The surface that this nanobody covered on ribonuclease VapC, from Actinomycetes, took in the start of the target chain, a short strand, a loop bearing proline, histidine and arginine, and the ends of nearby helices. All structures and effects on binding described here came from computational prediction, not from laboratory tests.

Target sequence: MIYLDSSALVTLIAERTYAAELRHFLGLRPHRPQGTSTVGFVETVRALDRIGDFPSAMRTLTTEYTEVEVTARVRDRAARLPARVRTLDAIHIASAQVLGPALDCLVTYDKRLLEVARSVGLPAEAPGLA

Starting nanobody: EVQLQESGGGLVQAGGSLRLSCAASGSTSSIIQMGWYRQAPGKQREVVAVITKRGRTSYVDSVKGRFTISRDNAKNTVYLQMNSLKPEDTAVYYCNVITYRGIVTEEWGKGTLVTVSS

Predicted structure:
Amino acid sequence: MIYLDSSALVTLIAERTYAAELRHFLGLRPHRPQGTSTVGFVETVRALDRIGDFPSAMRTLTTEYTEVEVTARVRDRAARLPARVRTLDAIHIASAQVLGPALDCLVTYDKRLLEVARSVGLPAEAPGLA
Amino acid sequence: EVQLQESGGGLVQAGGSLRLSCAASGSTSSIIQMGWYRQAPGKQREVVAVITKRGRTSYVDSVKGRFTISRDNAKNTVYLQMNSLKPEDTAVYYCNVITYRGIVTEEWGKGTLVTVSS
Repeated sequence: MIYLDSSALVTLIAERTYAAELRHFLGLRPHRPQGTSTVGFVETVRALDRIGDFPSAMRTLTTEYTEVEVTARVRDRAARLPARVRTLDAIHIASAQVLGPALDCLVTYDKRLLEVARSVGLPAEAPGLA
Repeated sequence: EVQLQESGGGLVQAGGSLRLSCAASGSTSSIIQMGWYRQAPGKQREVVAVITKRGRTSYVDSVKGRFTISRDNAKNTVYLQMNSLKPEDTAVYYCNVITYRGIVTEEWGKGTLVTVSS
């Protein structure tokens, strides 16, 4: 599974700076399912609402992406991450971690989340970002 | 666990058509994606087409415009309509199912042989 956080989803949907690179990266992996956390759906819809002109955002997201639910397992793992990790970042990291060998990579353009993901040994990508 | 039953393979002349079917049974409510892969002699297994439970499709470039993946959610069945077949499409075609229920699992069909003669 390719795990995308809200920054990656907003980049793709709102066609931000690296949208073309991200679309190309995903297009090389057409057979891999794509998903995000329950909180990733919430964050993405709220960010698109602030940008505007996305009246079907939640419907589009639930059609295109698998929900990685915030289960007790995700909750407990996220709570054990170091205190310096932001709460929502901890949920994204834990959600990717519970996928185990099924995780292809975590995709994010948030540099803080990218660094945390790599520090805990997750394969993390930001296509187009140097 | 999910069990897969494939059908529809066979011998066809170049330019012909075949329709592959794969019925899923067992714990099917956790299926997030179904698809078709193929393996030609001496080659690695490659993706042909995938479809999500909500109907998003993706194809390898070599089959775009010729092959159509579809699914019947009520029957938990995925189809591959193969038109304008070429000798290069000769392979064993495998049904694939991905499930998610806290963990991700993959299940594979036994494969069905498609032979396209020139």

Residues are numbered sequentially along each chain, not by an antibody scheme. The starting design had no reliable modelled pose, and each mutant was made from the best design so far and compared with it.

## Mutant 1: R56L

Under R56L, predicted binding to the target was worse. The replacement exchanged a charged CDR2 side chain for a hydrophobic one. Neither version could be placed reliably on the target, so no contact explained the decline. R56 stayed.

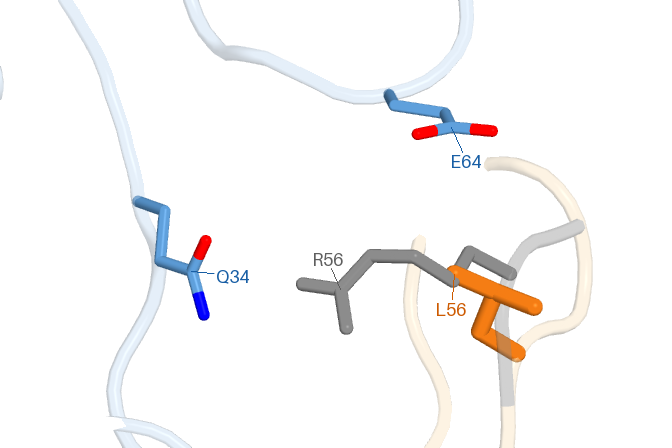
R56L near target Q34 and E64, with the old side chain in gray, the new one in orange and target residues in blue. Here and below, any dashes link polar atoms that lie close in one sampled model; a bond that most other predictions lack is treated as absent in the text.

## Mutant 2: Y100N

Variant Y100N was predicted to be affinity-enhancing. With tyrosine at this CDR3 position, the pose had been uncertain. Asparagine rested against target T66 and hydrogen-bonded to the backbone of target E67. A short amide suits the exposed backbone of a strand, and it may have helped locate the loop. Y100N was carried forward.

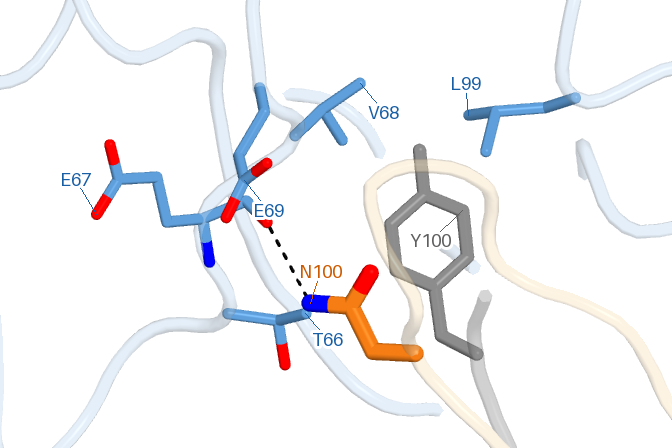
Y100N beside target T66, E67, V68, E69 and L99.

## Mutant 3: I103T

The I103T mutant looked like a large improvement in the model. In CDR3, isoleucine had only grazed target R73 and V98, and threonine just as lightly brushed V68, V98 and L99. Binder I32 also lost its packing against target T66. These contacts did not explain the gain, though a smaller, more polar residue may have suited a position so little buried. I103T was kept.

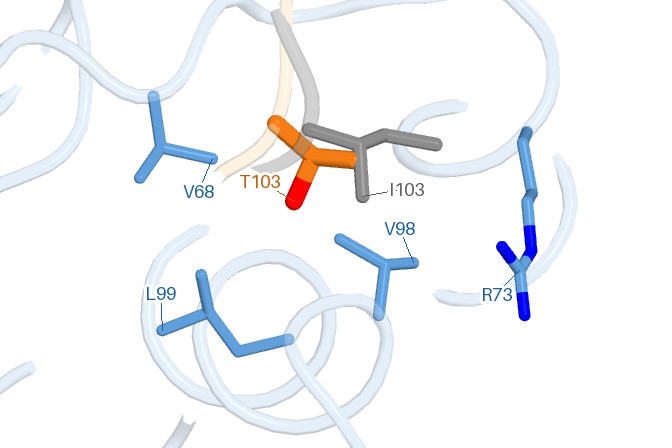
I103T with target V68, R73, V98 and L99.

## Mutant 4: R54V

The R54V variant probably bound about equally well, according to the prediction. The CDR2 arginine had made only glancing contact with target T63, and valine made no consistent contact at all. The long, charged side chain apparently contributed little. With nothing gained, R54 remained.

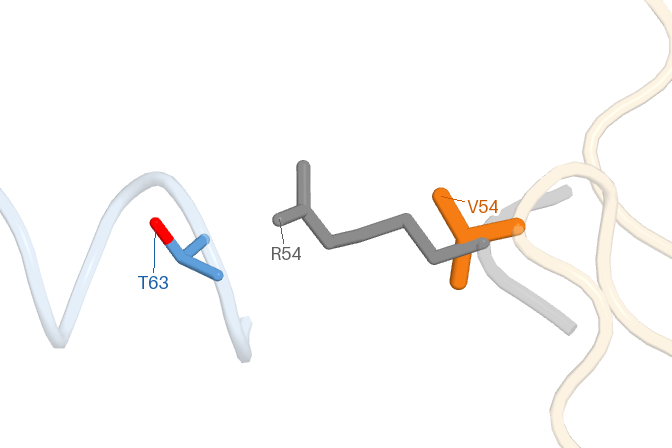
R54V near target T63.

## Mutant 5: G102F

Under G102F, modelled binding was worse. This CDR3 glycine had formed a backbone-to-backbone hydrogen bond with target E69. With phenylalanine the pose shifted: the backbone bonded to E67 instead, and the ring lay against target M1, V68, L99 and A102. Binder I32 gained packing on target T63 and Y65, and the hydrogen bond from binder Q33 moved from the backbone of target H31 to that of P30.

Meanwhile, binder N100 lost its bond to target E67, and binder V104 lost contact with target M1. The ring seemed to find room only by disrupting the existing arrangement, so glycine was retained.

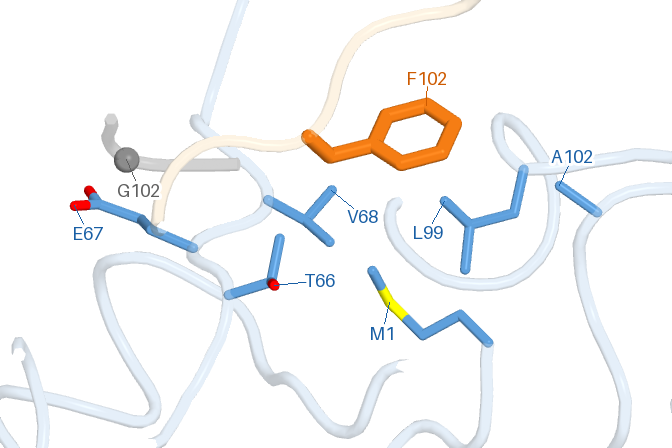
G102F, with the old binder laid onto the new pose, among target M1, T66, E67, V68, L99 and A102.

## Mutant 6: S58L

Variant S58L came out of the prediction as affinity-enhancing. Both serine and leucine at this CDR2 position sat against target P30. The partner was unchanged, but leucine offers more nonpolar surface to a proline ring, which plausibly accounted for the gain. S58L joined Y100N and I103T in the best design so far.

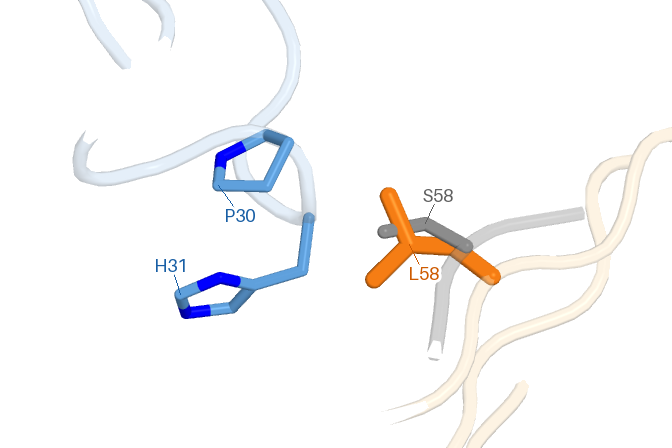
S58L beside target P30 and H31.

## Mutant 7: V104S

The V104S mutant looked like a large step backward in predicted binding. Valine in CDR3 had nestled against target M1 and L99, both hydrophobic. With serine, the nanobody no longer had a dependable pose. A small hydroxyl side chain was presumably a poor substitute on this oily patch, and the replacement was dropped.

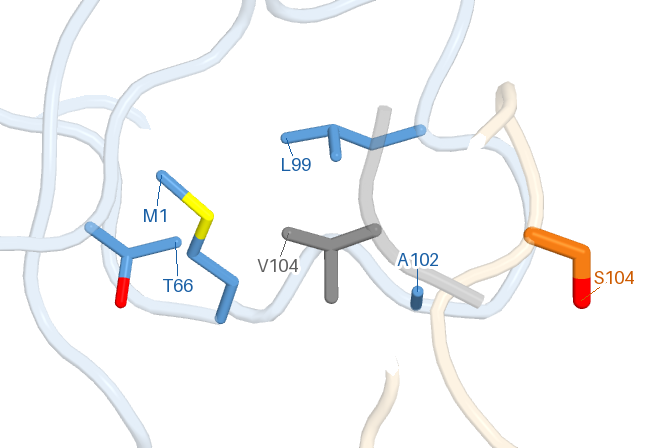
V104S, with the variant laid onto the earlier design's pose, near target M1, T66, L99 and A102.

## Mutant 8: V104I

The V104I variant was expected to bind the target less well. Isoleucine preserved valine's contacts with target M1 and L99 and also reached T66. An added contact need not mean a better fit, and the extra carbon may have crowded a space that valine already filled. V104 stayed.

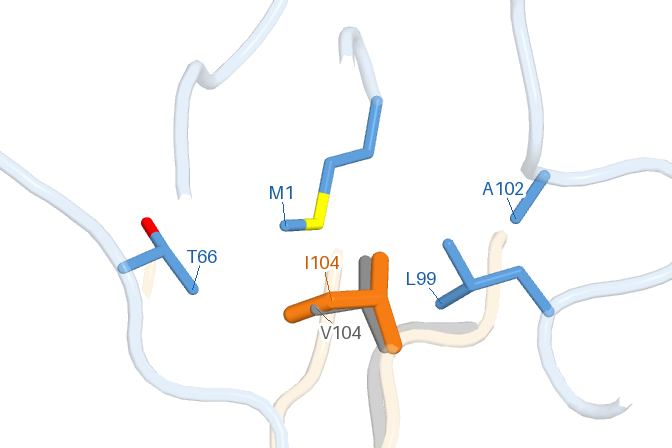
V104I among target M1, T66, L99 and A102.

## Mutant 9: I32L

Under I32L, computed binding was worse. The CDR1 isoleucine had lightly touched target P33 and T66, whereas leucine brushed only T66. The two residues differ in branching rather than size, so shape may have mattered, although such faint contacts were a thin explanation. Isoleucine was retained.

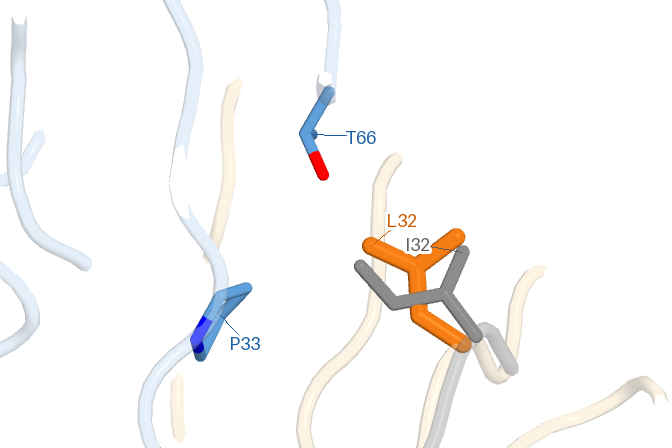
I32L near target P33 and T66.

## Mutant 10: V104T

Variant V104T was predicted to be strongly affinity-lowering. Threonine stayed against target M1 but lost valine's contact with L99, while binder N100 gained packing on target T66. Threonine has nearly the shape of valine, with a hydroxyl in place of a methyl, so polarity was the likely problem. The replacement was discarded.

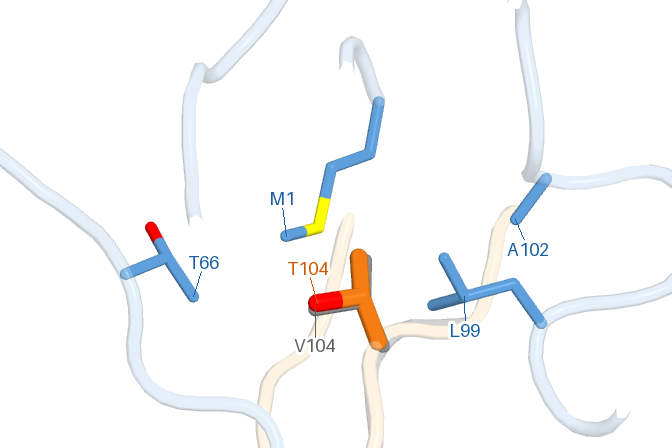
V104T with target M1, T66, L99 and A102.

## Mutant 11: V50S

In the model, the V50S mutant looked like a major setback. This CDR2 valine had pressed against target H31, which serine hardly reached. A histidine ring has flat faces that pair well with nonpolar groups, and the smaller, polar residue probably left it poorly supported. V50 was kept.

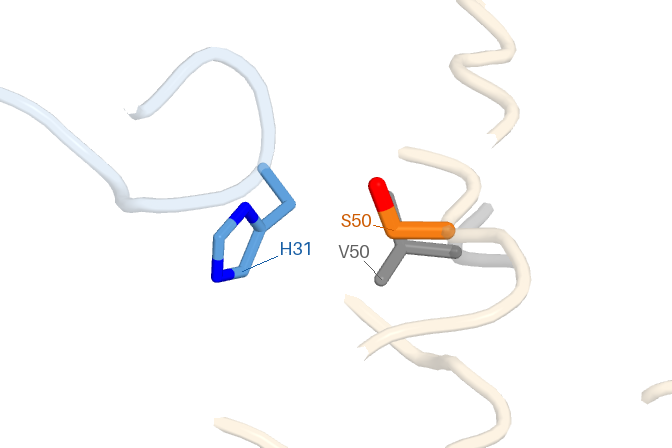
V50S beside target H31.

## Mutant 12: T103W

The T103W variant probably bound much more weakly, going by the prediction. Threonine's light contacts with target V68, V98 and L99 gave way to equally light ones with T71 and R73. The large ring apparently found no pocket to fill. Together with the earlier isoleucine, it suggested that hydrophobic bulk was unhelpful at this CDR3 position, and T103 remained.

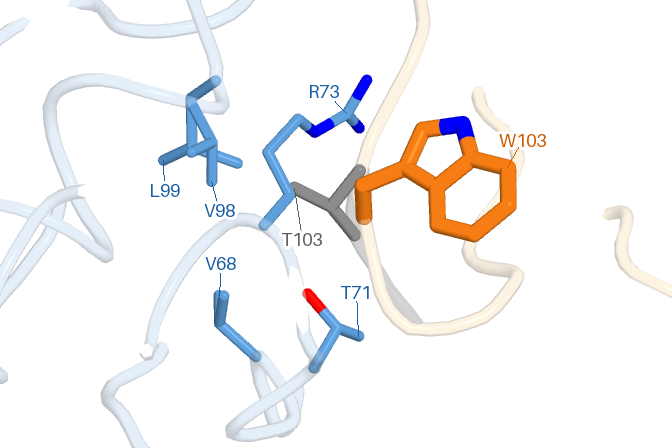
T103W with target V68, T71, R73, V98 and L99.

## Mutant 13: G102F

Under G102F, now made in the design carrying S58L, predicted binding was far worse. Glycine had again supplied the backbone hydrogen bond to target E69, but this time phenylalanine left no trustworthy pose. Both attempts suggested that the close approach of the backbones left little room for a large side chain. G102 stayed.

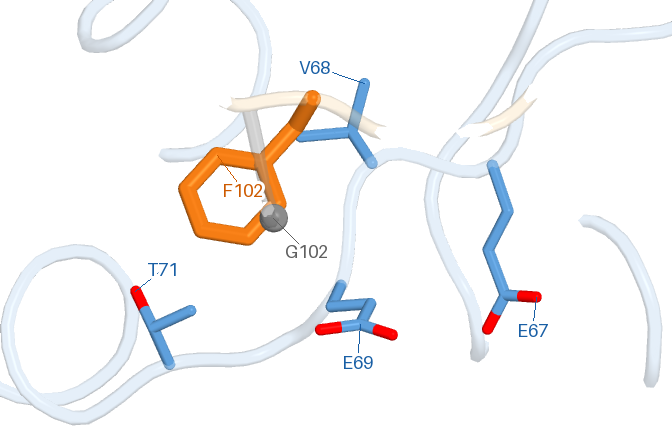
G102F near target E67, V68, E69 and T71.

## Mutant 14: E106Y

Variant E106Y was modelled as sharply affinity-lowering. The CDR3 glutamate had formed a salt bridge with target R32, and with tyrosine the nanobody could not be positioned with confidence. Losing the negative charge opposite the arginine was the likeliest cause, though the added bulk may have contributed. Glutamate was retained.

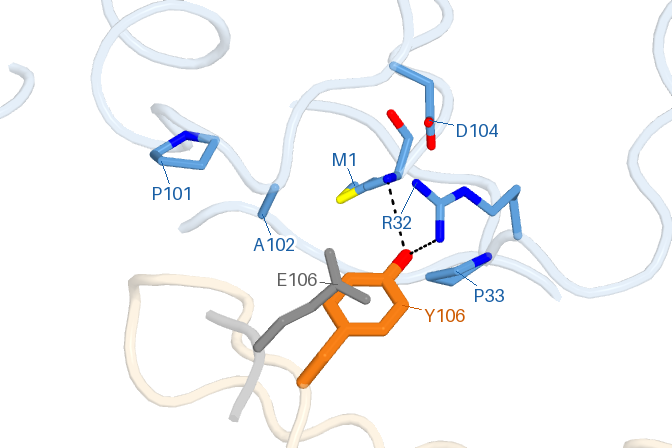
E106Y with target M1, R32, P33, P101, A102 and D104.

## Mutant 15: V104M

The V104M mutant looked like a large step backward in the computed structure. Methionine kept the contact with target M1 and extended to P33 and A102, but it left L99. Binder N100 gained packing on target T66. Hydrophobicity alone was apparently not enough, since the long, flexible chain missed a partner that compact valine had reached. V104 was kept.

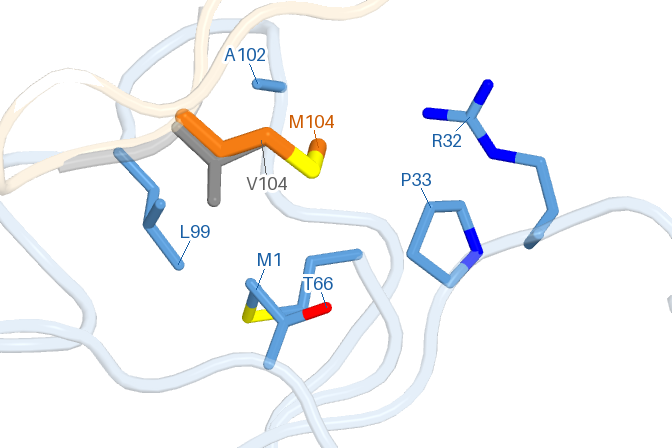
V104M among target M1, R32, P33, T66, L99 and A102.

## Mutant 16: R54H

The R54H variant was expected to bind about as well as the best design so far. Histidine, like valine before it, gave up arginine's faint touch on target T63 and found no lasting partner. This reinforced the impression that the position lay at the fringe of the interface. R54 was left in place.

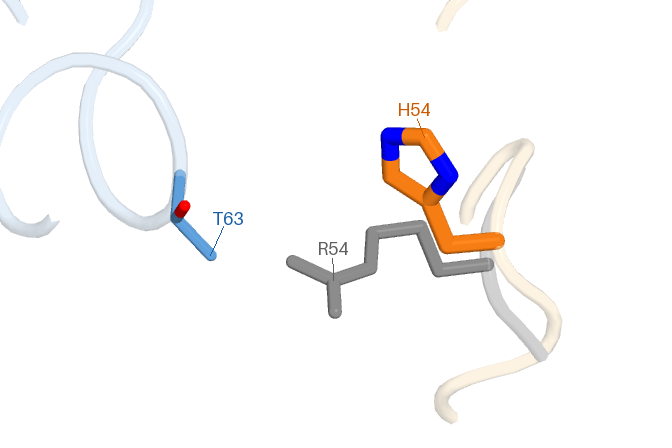
R54H near target T63.

## Mutant 17: N100L

Under N100L, predicted binding was far worse. Leucine leaned on target T66, but asparagine's hydrogen bond to the backbone of target E67 was gone. The two side chains are similar in size, which pointed to the amide as the useful feature. N100 was retained.

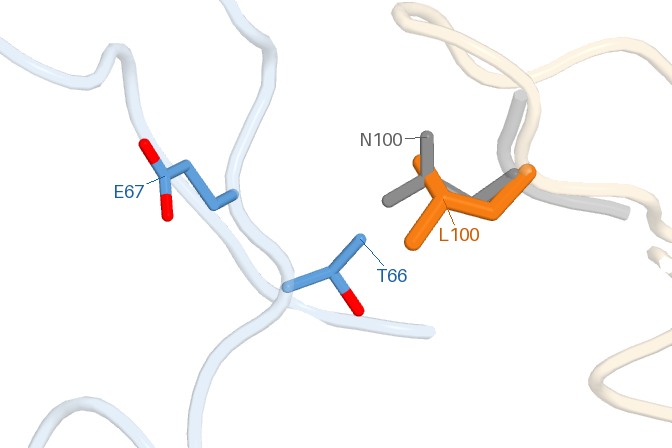
N100L beside target T66 and E67.

## The final design

The best design overall carried S58L, Y100N and I103T. It was predicted to bind far better than the starting nanobody, and its modelled interface was confident.

Final nanobody: EVQLQESGGGLVQAGGSLRLSCAASGSTSSIIQMGWYRQAPGKQREVVAVITKRGRTLYVDSVKGRFTISRDNAKNTVYLQMNSLKPEDTAVYYCNVITNRGTVTEEWGKGTLVTVSS

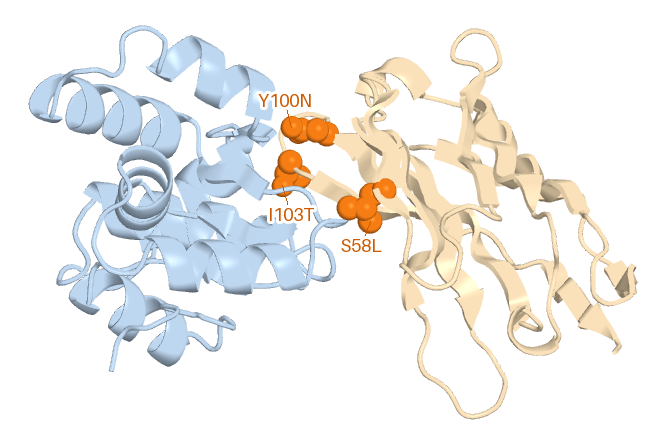
The whole final complex, with the target in pale blue, the binder in pale orange and the side chains that differ from the start as orange spheres.

## What the predictions favored

Along the target's strand, the predictions favored a CDR3 able to hydrogen-bond to exposed backbone. Binder N100 offered a small amide to target E67, and binder G102 paired backbone to backbone with target E69. Nearby, binder V104 fitted against target M1 and L99, where a compact, nonpolar side chain did best. At binder position 103, threonine was preferred to larger hydrophobic residues despite making little contact.

On the target loop from P30 to P33, the predictions favored nonpolar cover and a matching charge: binder L58 on P30, V50 on H31 and an acidic E106 opposite R32. Binder framework residues Y37 and V47 also lay against target H31, binder Q33 bonded to its backbone, and binder I98 rested on target P33, though these were never varied. Binder position 54 tolerated both replacements tried, while I32 and R56 each fared better than leucine for less clear reasons.

The changes to avoid, by these predictions, were aromatic bulk at binder positions 102 and 103, loss of the amide at 100 or the acid at 106, a small polar residue at 50, and anything more polar or longer than valine at 104.